# Designing a nanobody against a DUF1934 protein

A loop tyrosine stands out on the DUF1934 domain-containing protein of Ligilactobacillus saerimneri: our starting nanobody gathers framework and CDR side chains around its ring. All structures and binding outcomes here are computed predictions, and none has been measured.

Target: MEKYDVQVEITTRQETHDKQVENYHRKFTGQLVNKGEATYIRYREEDGTRVMFKLVTDDQVMLTRTTGQHRTALQFDTTATKVTNHYHTPYGMIELVTRTTRLDHVLDLTKQPQGHLAIDYRLYQGISLLGEYKIRLQFKA

Starting nanobody: QLQLVESGGGLVQAGGSMRLSCAASRNFNILFMGWHRQAPGKQRELVAKINSSGTDYADSVKGRFTISRDNTKNTVYLQMNSLKVEDTAVYYCAAIEADYSALYWGQGTQVTVSS

In silico complex, binder last:
């Protein structure tokens, strides 16, 4: 297991079905972790929420968010038409569907790790489109 | 990240009414909003929740409390009527945002019901 401190720059764009657009841009100090065949990029947001991107394969990434004991995840998979995500909340079971239209990552994992990740997806609840999303993450040791 | 700010708490006599407000910092794909409370020495409990399909309430507050949402102001309300001393608690607003599926909490507002 190899662990590196990295600077993480993340940009997201989301567009709702009614054409409202929100852009988000933040920088964090985080970690890159190599463990087995997976690479993990993780950081904390200002409210203490822990964020982790797990780069499982060239075609599969999992995004996890943890706030206290509450943990949620979205899976992105370009080899599947869609992925159904389930998790429990105090308000009941939530089912969200991701349709991933782009998933790219370029990693330089030598002694000074750096790279980037791009994810484009549509998010659904049942058959209802909630919006279209773009995630851009860059990291550098 | 989503921020939730509660207001409207304070001191009220038993039998009285009070309205709590919770303002969300953005109005994107919030799947659920709700109110929880924590009385001294007790665990936090769900009081009321609202989504696109409707509302639901804890048995202890049914008929007395009403949750509502103002879609134009990113705000959810809890109207509390016929208040009892056992309603004394810190009331927390909570929301689930679809994109990250995270549960967000406010900082809480104290409600004290005196006899």
């Amino acid at each position: 297991m190899e662990k590196y401190d990295v600077q993480v720059e993340i940009t997201t764009r989301q567009e709702t079905h009614d054409k409202q657009v929100e852009n988000y841009h933040r920088k964090f100090t985080g970690q890159l972790v190599n463990k087995g065949e997976a690479t993990y990029i993780r950081y904390r947001e200002e409210d203490g929420t822990r964020v982790m991107f797990k780069l499982v394969t060239d075609d599969q990434v999992m995004l996890t968010r943890t706030t206290g004991q509450h943990r949620t995840a979205l899976q992105f998979d370009t080899t599947a038409t869609k992925v159904t995500n389930h998790y429990h909340t105090p308000y009941g079971m939530i089912e969200l569907v991701t349709r991933t239209t782009r998933l790219d990552h370029v990693l330089d994992l030598t002694k000074q790790p750096q790279g980037h990740l791009a994810i484009d997806y549509r998010l659904y609840q049942g058959i209802s489109l909630l919006g279209e999303y773009k995630i851009r993450l860059q990291f550098k040791a | 990240q989503l921020q939730l700010v509660e207001s409207g708490g304070g001191l009220v006599q038993a039998g009285g009414s009070m309205r709590l407000s919770c303002a969300a910092s953005r109005n994107f794909n919030i799947l659920f909003m709700g109110w929880h409370r924590q009385a001294p020495g007790k665990q936090r409990e769900l009081v009321a929740k609202i989504n696109s399909s409707g509302t639901d309430y804890a048995d202890s507050v049914k008929g007395r409390f009403t949750i509502s949402r103002d879609n134009t102001k990113n705000t959810v309300y809890l109207q509390m009527n016929s208040l009892k001393v056992e309603d004394t608690a810190v009331y927390y607003c909570a929301a689930i945002e679809a994109d990250y599926s995270a549960l967000y909490w406010g900082q809480g507002t104290q409600v004290t019901v005196s006899s």

Numbering runs sequentially along each chain, without an antibody scheme. That tyrosine is target Tyr91, surrounded by binder Phe32, His36, Leu46, Lys49, Ile96 and Leu103. Each variant adds binder mutations to the best nanobody so far, the working design.

1. Flag on Phe28Tyr, Phe32Arg and Gly34Leu: a predicted affinity loss. This CDR1 variant has no reliable pose to inspect. Phe32 had rested against target Tyr91 and Ile94, where a charge may fit poorly, but the mutations cannot be judged separately.

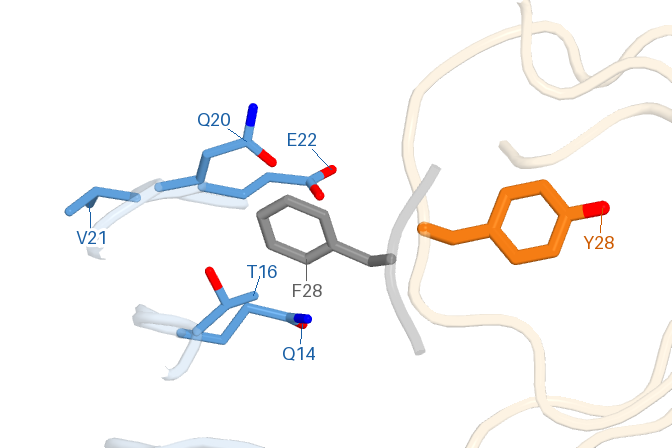
Phe28Tyr overlaid on the earlier pose near target Gln14, Thr16 and Glu22, with the old side chain gray, the new orange and the target blue. Only one of the repeated predictions is pictured each time, with dashes for its possible hydrogen bonds; the description keeps to bonds found in a majority of the models.

2. With Asp99Gly in place, the target is predicted to be engaged far better. In CDR3, Asp99 lay against target Tyr133, whereas glycine only brushes that ring and nearby Leu123. Binder Glu97 also gains a hydrogen bond to target Gln14. Removing a charge from largely nonpolar surroundings may help, as may a more flexible backbone. This becomes the working design.

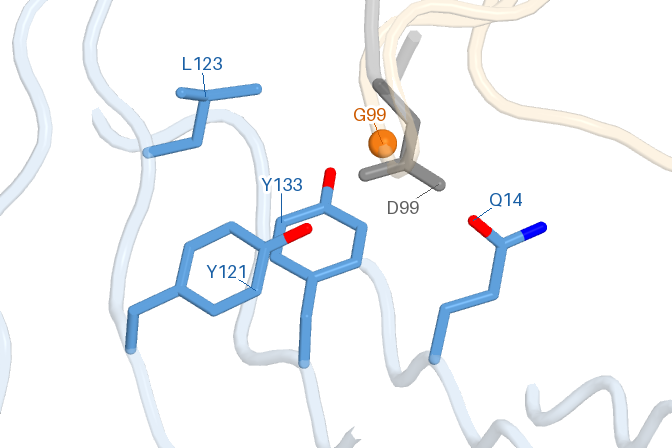
Asp99Gly beside target Gln14, Tyr121, Leu123 and Tyr133.

3. Per the model, Ala98Val probably impairs recognition of the target. This CDR3 side chain moves from target Leu130 to Leu123, and binder Glu97 loses its new hydrogen bond. The branched valine may nudge the loop out of position.

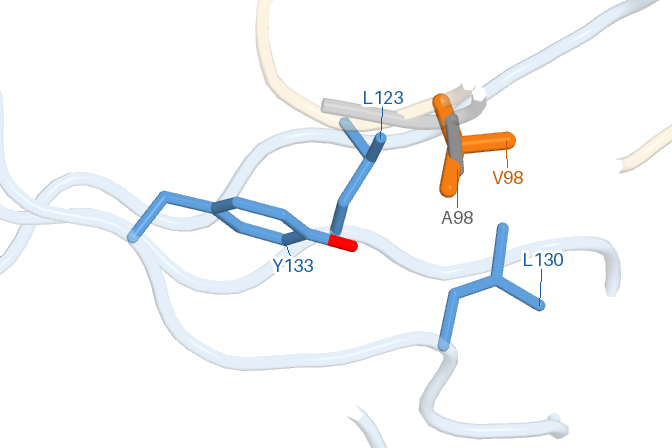
Ala98Val with target Leu123, Leu130 and Tyr133.

4. The Phe28Arg, Gly34Glu and Ser101Phe variant is predicted to be a far worse binder than the working design. Gly34 had a backbone hydrogen bond with target Tyr91, and Ser101 bonded to target Arg65, Thr72 and Tyr87. Larger residues could crowd both spots, though no dependable pose confirms it.

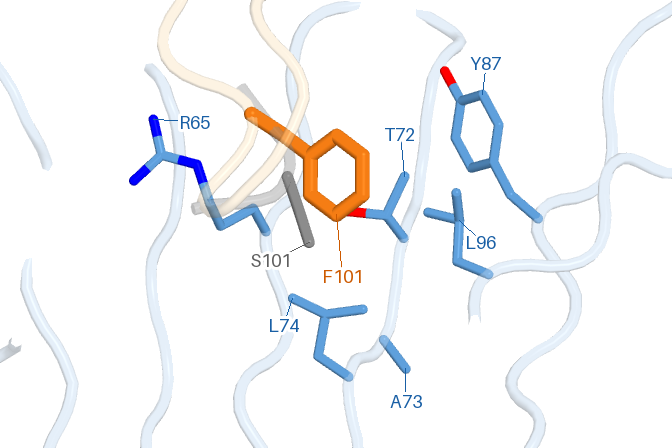
Ser101Phe near target Arg65, Thr72 and Tyr87.

5. Flag on Asn29Leu, Tyr100Asp and Leu103Phe: a large predicted affinity loss. Leucine cannot reproduce Asn29's hydrogen bonds to target Tyr133 and the Leu130 backbone, and aspartate removes a ring that met target Thr12 and Ile135. The new complex is too uncertain to assign blame.

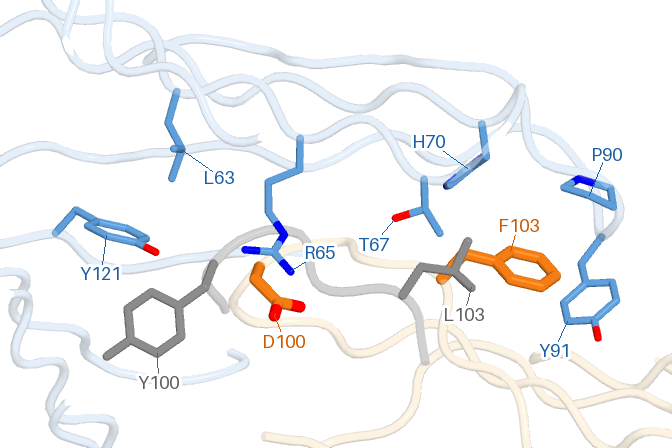
Tyr100Asp and Leu103Phe amid target Arg65, His70, Pro90 and Tyr91.

6. With Gly34Ala, Lys49Thr and Ser101Asp in place, modelled binding is worse. Ala34 and CDR2's Thr49 touch target Tyr91 without their predecessors' hydrogen bonds. Asp101 bonds to target Thr72 but no longer to Arg65 or Tyr87. The thinner polar network may explain the drop.

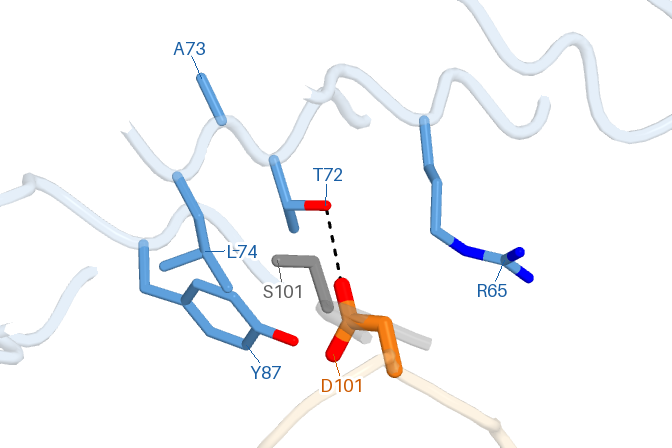
Ser101Asp beside target Arg65, Thr72 and Tyr87.

7. Per the model, Asn27Arg, Asn29Val and Leu31Phe probably impair recognition severely. Arg27 gains a salt bridge to target Glu22, and Phe31 spreads across target Ile94, Leu96 and Leu130. Val29, however, gives up the asparagine's hydrogen bonds and keeps only target Thr16. Attractive new contacts evidently need not add up to a better design.

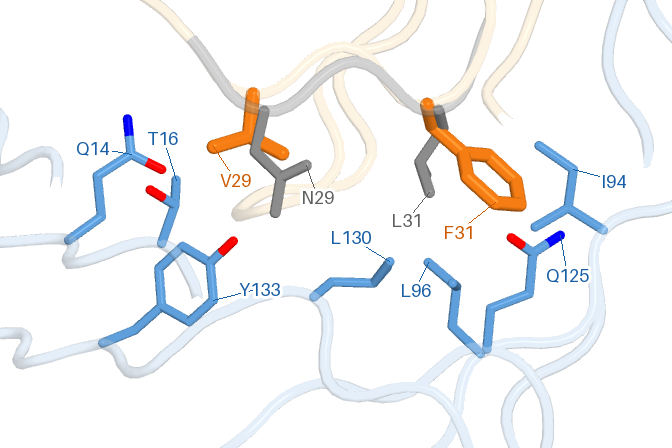
Leu31Phe and Asn29Val with target Thr16, Ile94, Leu96 and Leu130.

8. The Gly34Pro, Gly99Leu and Leu103Val variant is expected to bind far worse. No trustworthy pose emerges. Proline constrains a backbone that had bonded to target Tyr91, leucine restores bulk at position 99, and valine shortens the reach toward target Pro90. Any of these could contribute.

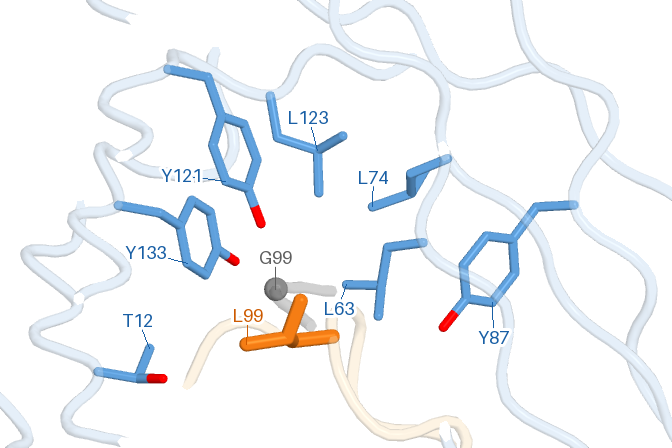
Gly99Leu among target Tyr87, Tyr121, Leu123 and Tyr133.

9. Flag on Phe32Ile, Ala98Val and Ala102Glu: little predicted change in affinity. The pose shifts, with Ile32 still against target Tyr91 and Ile94, and Val98 on target Leu123. Where Ala102 grazed target Arg65, Glu102 hydrogen-bonds to target His70, perhaps offsetting the valine's cost. The working design stays.

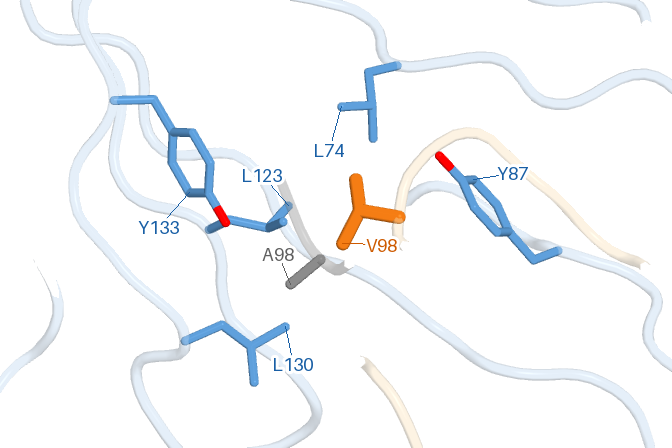
Ala98Val near target Tyr87, Leu123 and Leu130.

10. With Ala94Met, Ala98Val and Tyr100Met in place, predicted binding is far worse. In CDR3, Ala94 sat against target Tyr91, where methionine may not fit, and Ala98Val was unfavorable alone. Without a credible pose, the cause remains open.

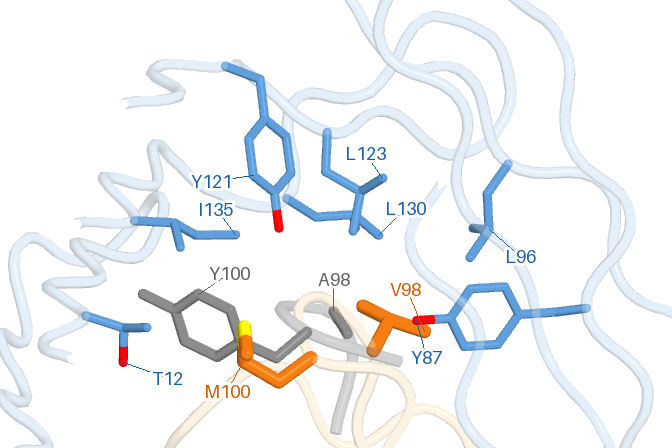
Tyr100Met and Ala98Val with target Thr12, Leu123, Leu130 and Ile135.

11. Per the model, Asn29Tyr probably weakens recognition. The ring touches target His17 and Leu130, but the hydrogen bonds to target Tyr133 and the Leu130 backbone disappear. Binder His36 also loses its packing against target Pro90 and Tyr91, suggesting that the extra bulk disturbs the wider fit.

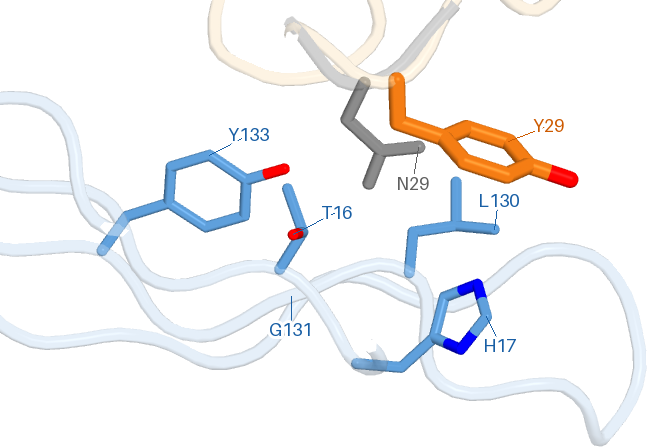
Asn29Tyr beside target His17, Leu130 and Tyr133.

12. The Asn29Val, Ser52Ala and Ala102Asp variant is predicted to be a far better binder. In a shifted pose, Val29 trades hydrogen bonds for packing against target Gln14, Leu130, Gly131 and Tyr133. Position 52 in CDR2, previously without a stable partner, meets target Gln125, while Asp102 touches target Thr67 and hydrogen-bonds to His70. Since Asn29Val also appeared in variant 7, credit belongs to the combination. All three mutations join the working design.

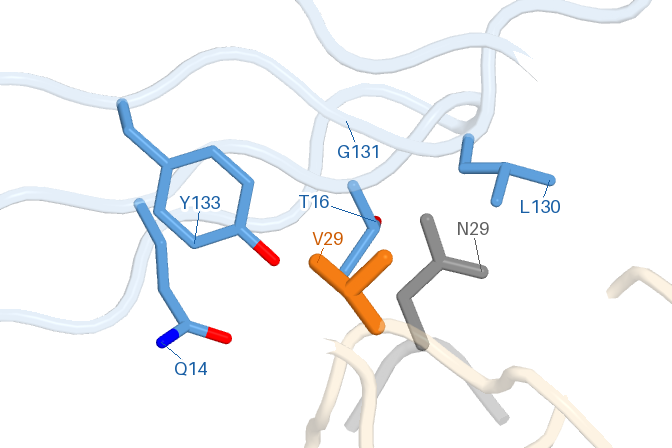
Asn29Val with target Gln14, Leu130, Gly131 and Tyr133.

13. Flag on Asn27Arg, Phe32Pro and Ser101Lys: a large predicted affinity loss. The nanobody moves, and Arg27 loses the asparagine's hydrogen bond to target Glu22. Pro32 still meets target Tyr91 and Ile94 but may distort CDR1, while Lys101 brings a like charge against target Arg65.

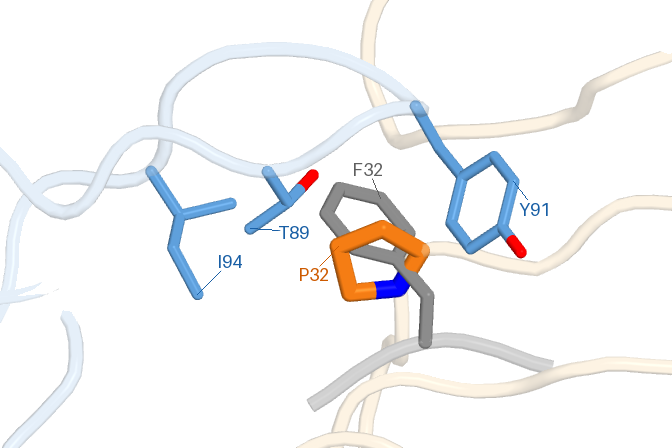
Phe32Pro near target Thr89, Tyr91 and Ile94.

14. With Arg26Tyr, Val29Pro and Ser101Thr in place, the target is expected to be engaged far less well. Arg26 had hydrogen-bonded to target Tyr24, and proline could bend CDR1 away from the surface Val29 occupied. The variant cannot be placed reliably, so this is conjecture.

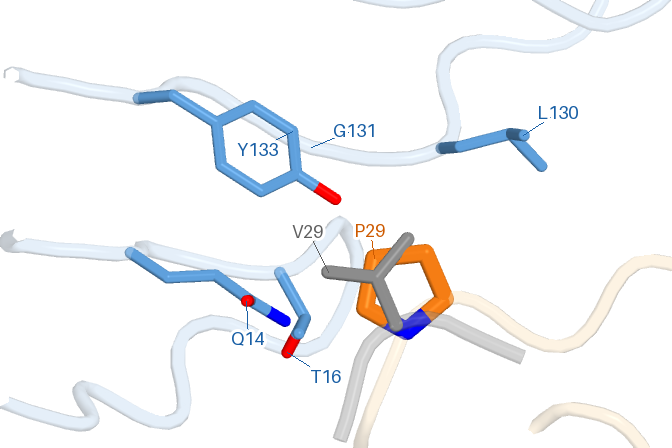
Val29Pro beside target Gln14, Leu130 and Tyr133.

15. Per the model, Ile30Leu probably impairs recognition. In CDR1, Ile30 only skimmed target Leu130, and leucine makes no lasting contact. Binder Val29 loses target Gly131 and binder Ala52 loses target Gln125, so isoleucine may help indirectly by shaping the loop.

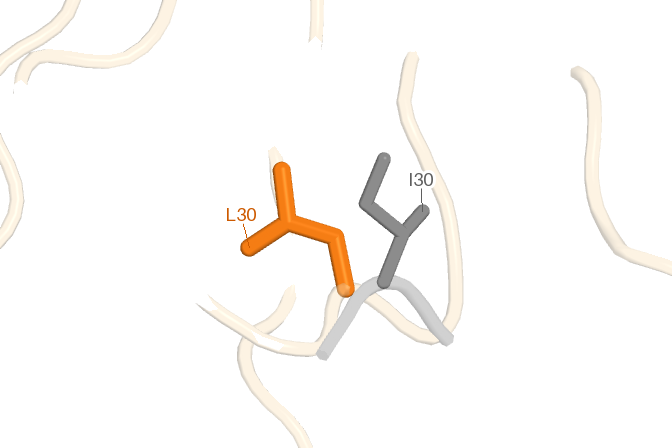
Ile30Leu, with no target residue near enough to draw.

16. The Phe32Ile, Ser53Glu and Ser101Gly variant is computed to be a worse binder. Ile32 keeps target Tyr91 but loses Ile94, Glu53 in CDR2 finds no steady partner, and Gly101 makes a backbone hydrogen bond with target His70. The altered pose restores bonds to target Tyr91, apparently too little to offset lost CDR1 packing.

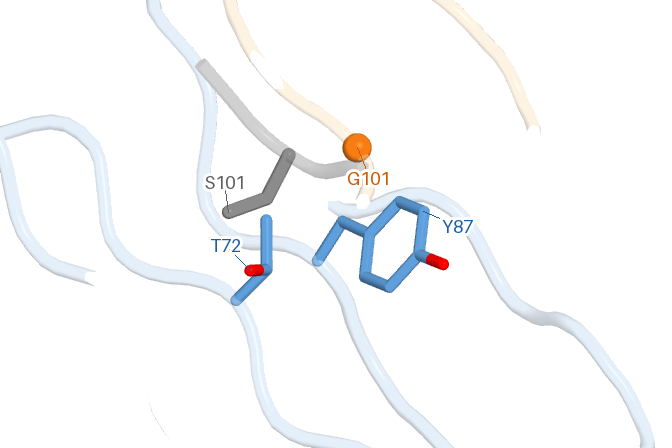
Ser101Gly near target Thr72 and Tyr87, with the earlier binder overlaid on the new pose.

17. Flag on Phe32Ile alone: a large predicted affinity loss. Isoleucine still touches target Tyr91 and Ile94, but binder Val29 loses target Gly131, and binder Tyr100 loses its backbone hydrogen bond to target Tyr87. The flat ring may brace this particular pose. Variants 9 and 16 fare better with the same mutation, so its cost seems to depend on context.

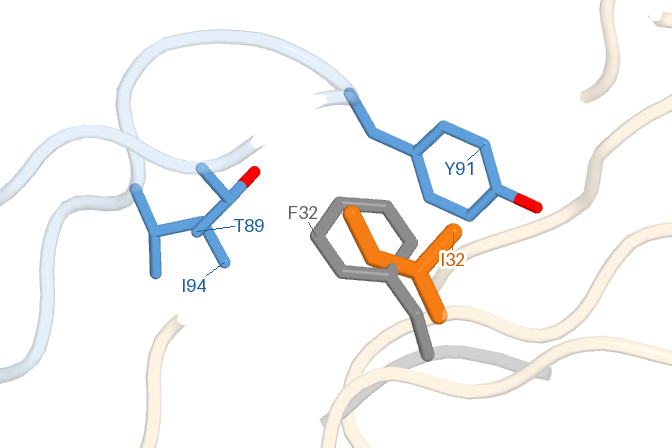
Phe32Ile with target Thr89, Tyr91 and Ile94.

The best design is variant 12, carrying Asn29Val, Ser52Ala, Asp99Gly and Ala102Asp. It is predicted to bind far better than the start, with moderate confidence in the modelled interface.

Final nanobody: QLQLVESGGGLVQAGGSMRLSCAASRNFVILFMGWHRQAPGKQRELVAKINASGTDYADSVKGRFTISRDNTKNTVYLQMNSLKVEDTAVYYCAAIEAGYSDLYWGQGTQVTVSS

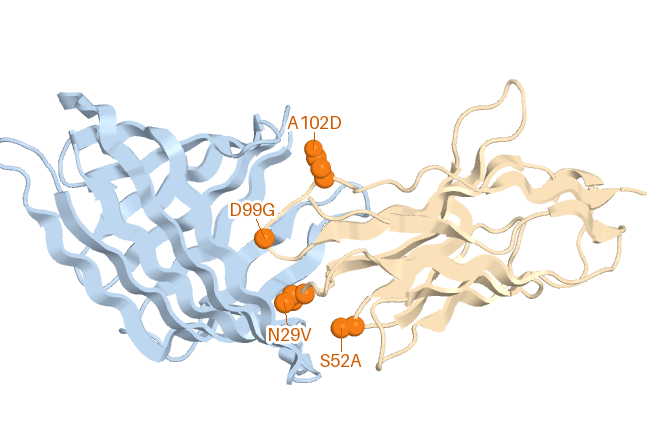
The final complex, with the target pale blue, the binder pale orange and side chains changed from the start as orange spheres.

The predictions favor a binder that encloses target Tyr91 with Phe32, His36, Leu46, Lys49, Ile96 and Leu103, while Leu31 covers target Tyr87, Ile94 and Leu96. Single mutations support glycine at 99, alanine at 98, isoleucine at 30 and phenylalanine at 32. Compact nonpolar residues at 29 and 52 are favored as a set with an acidic residue at 102 facing target His70. Binder Arg26, Asn27 and Tyr100 add hydrogen bonds to target Tyr24, Glu22 and Glu45, respectively.

The predictions disfavor tyrosine at 29, and even conservative swaps at 30 and 98. Variants that replace Gly34 or Ser101, or put proline into CDR1, also fare poorly, though those mutations always come with others and their individual costs are unknown.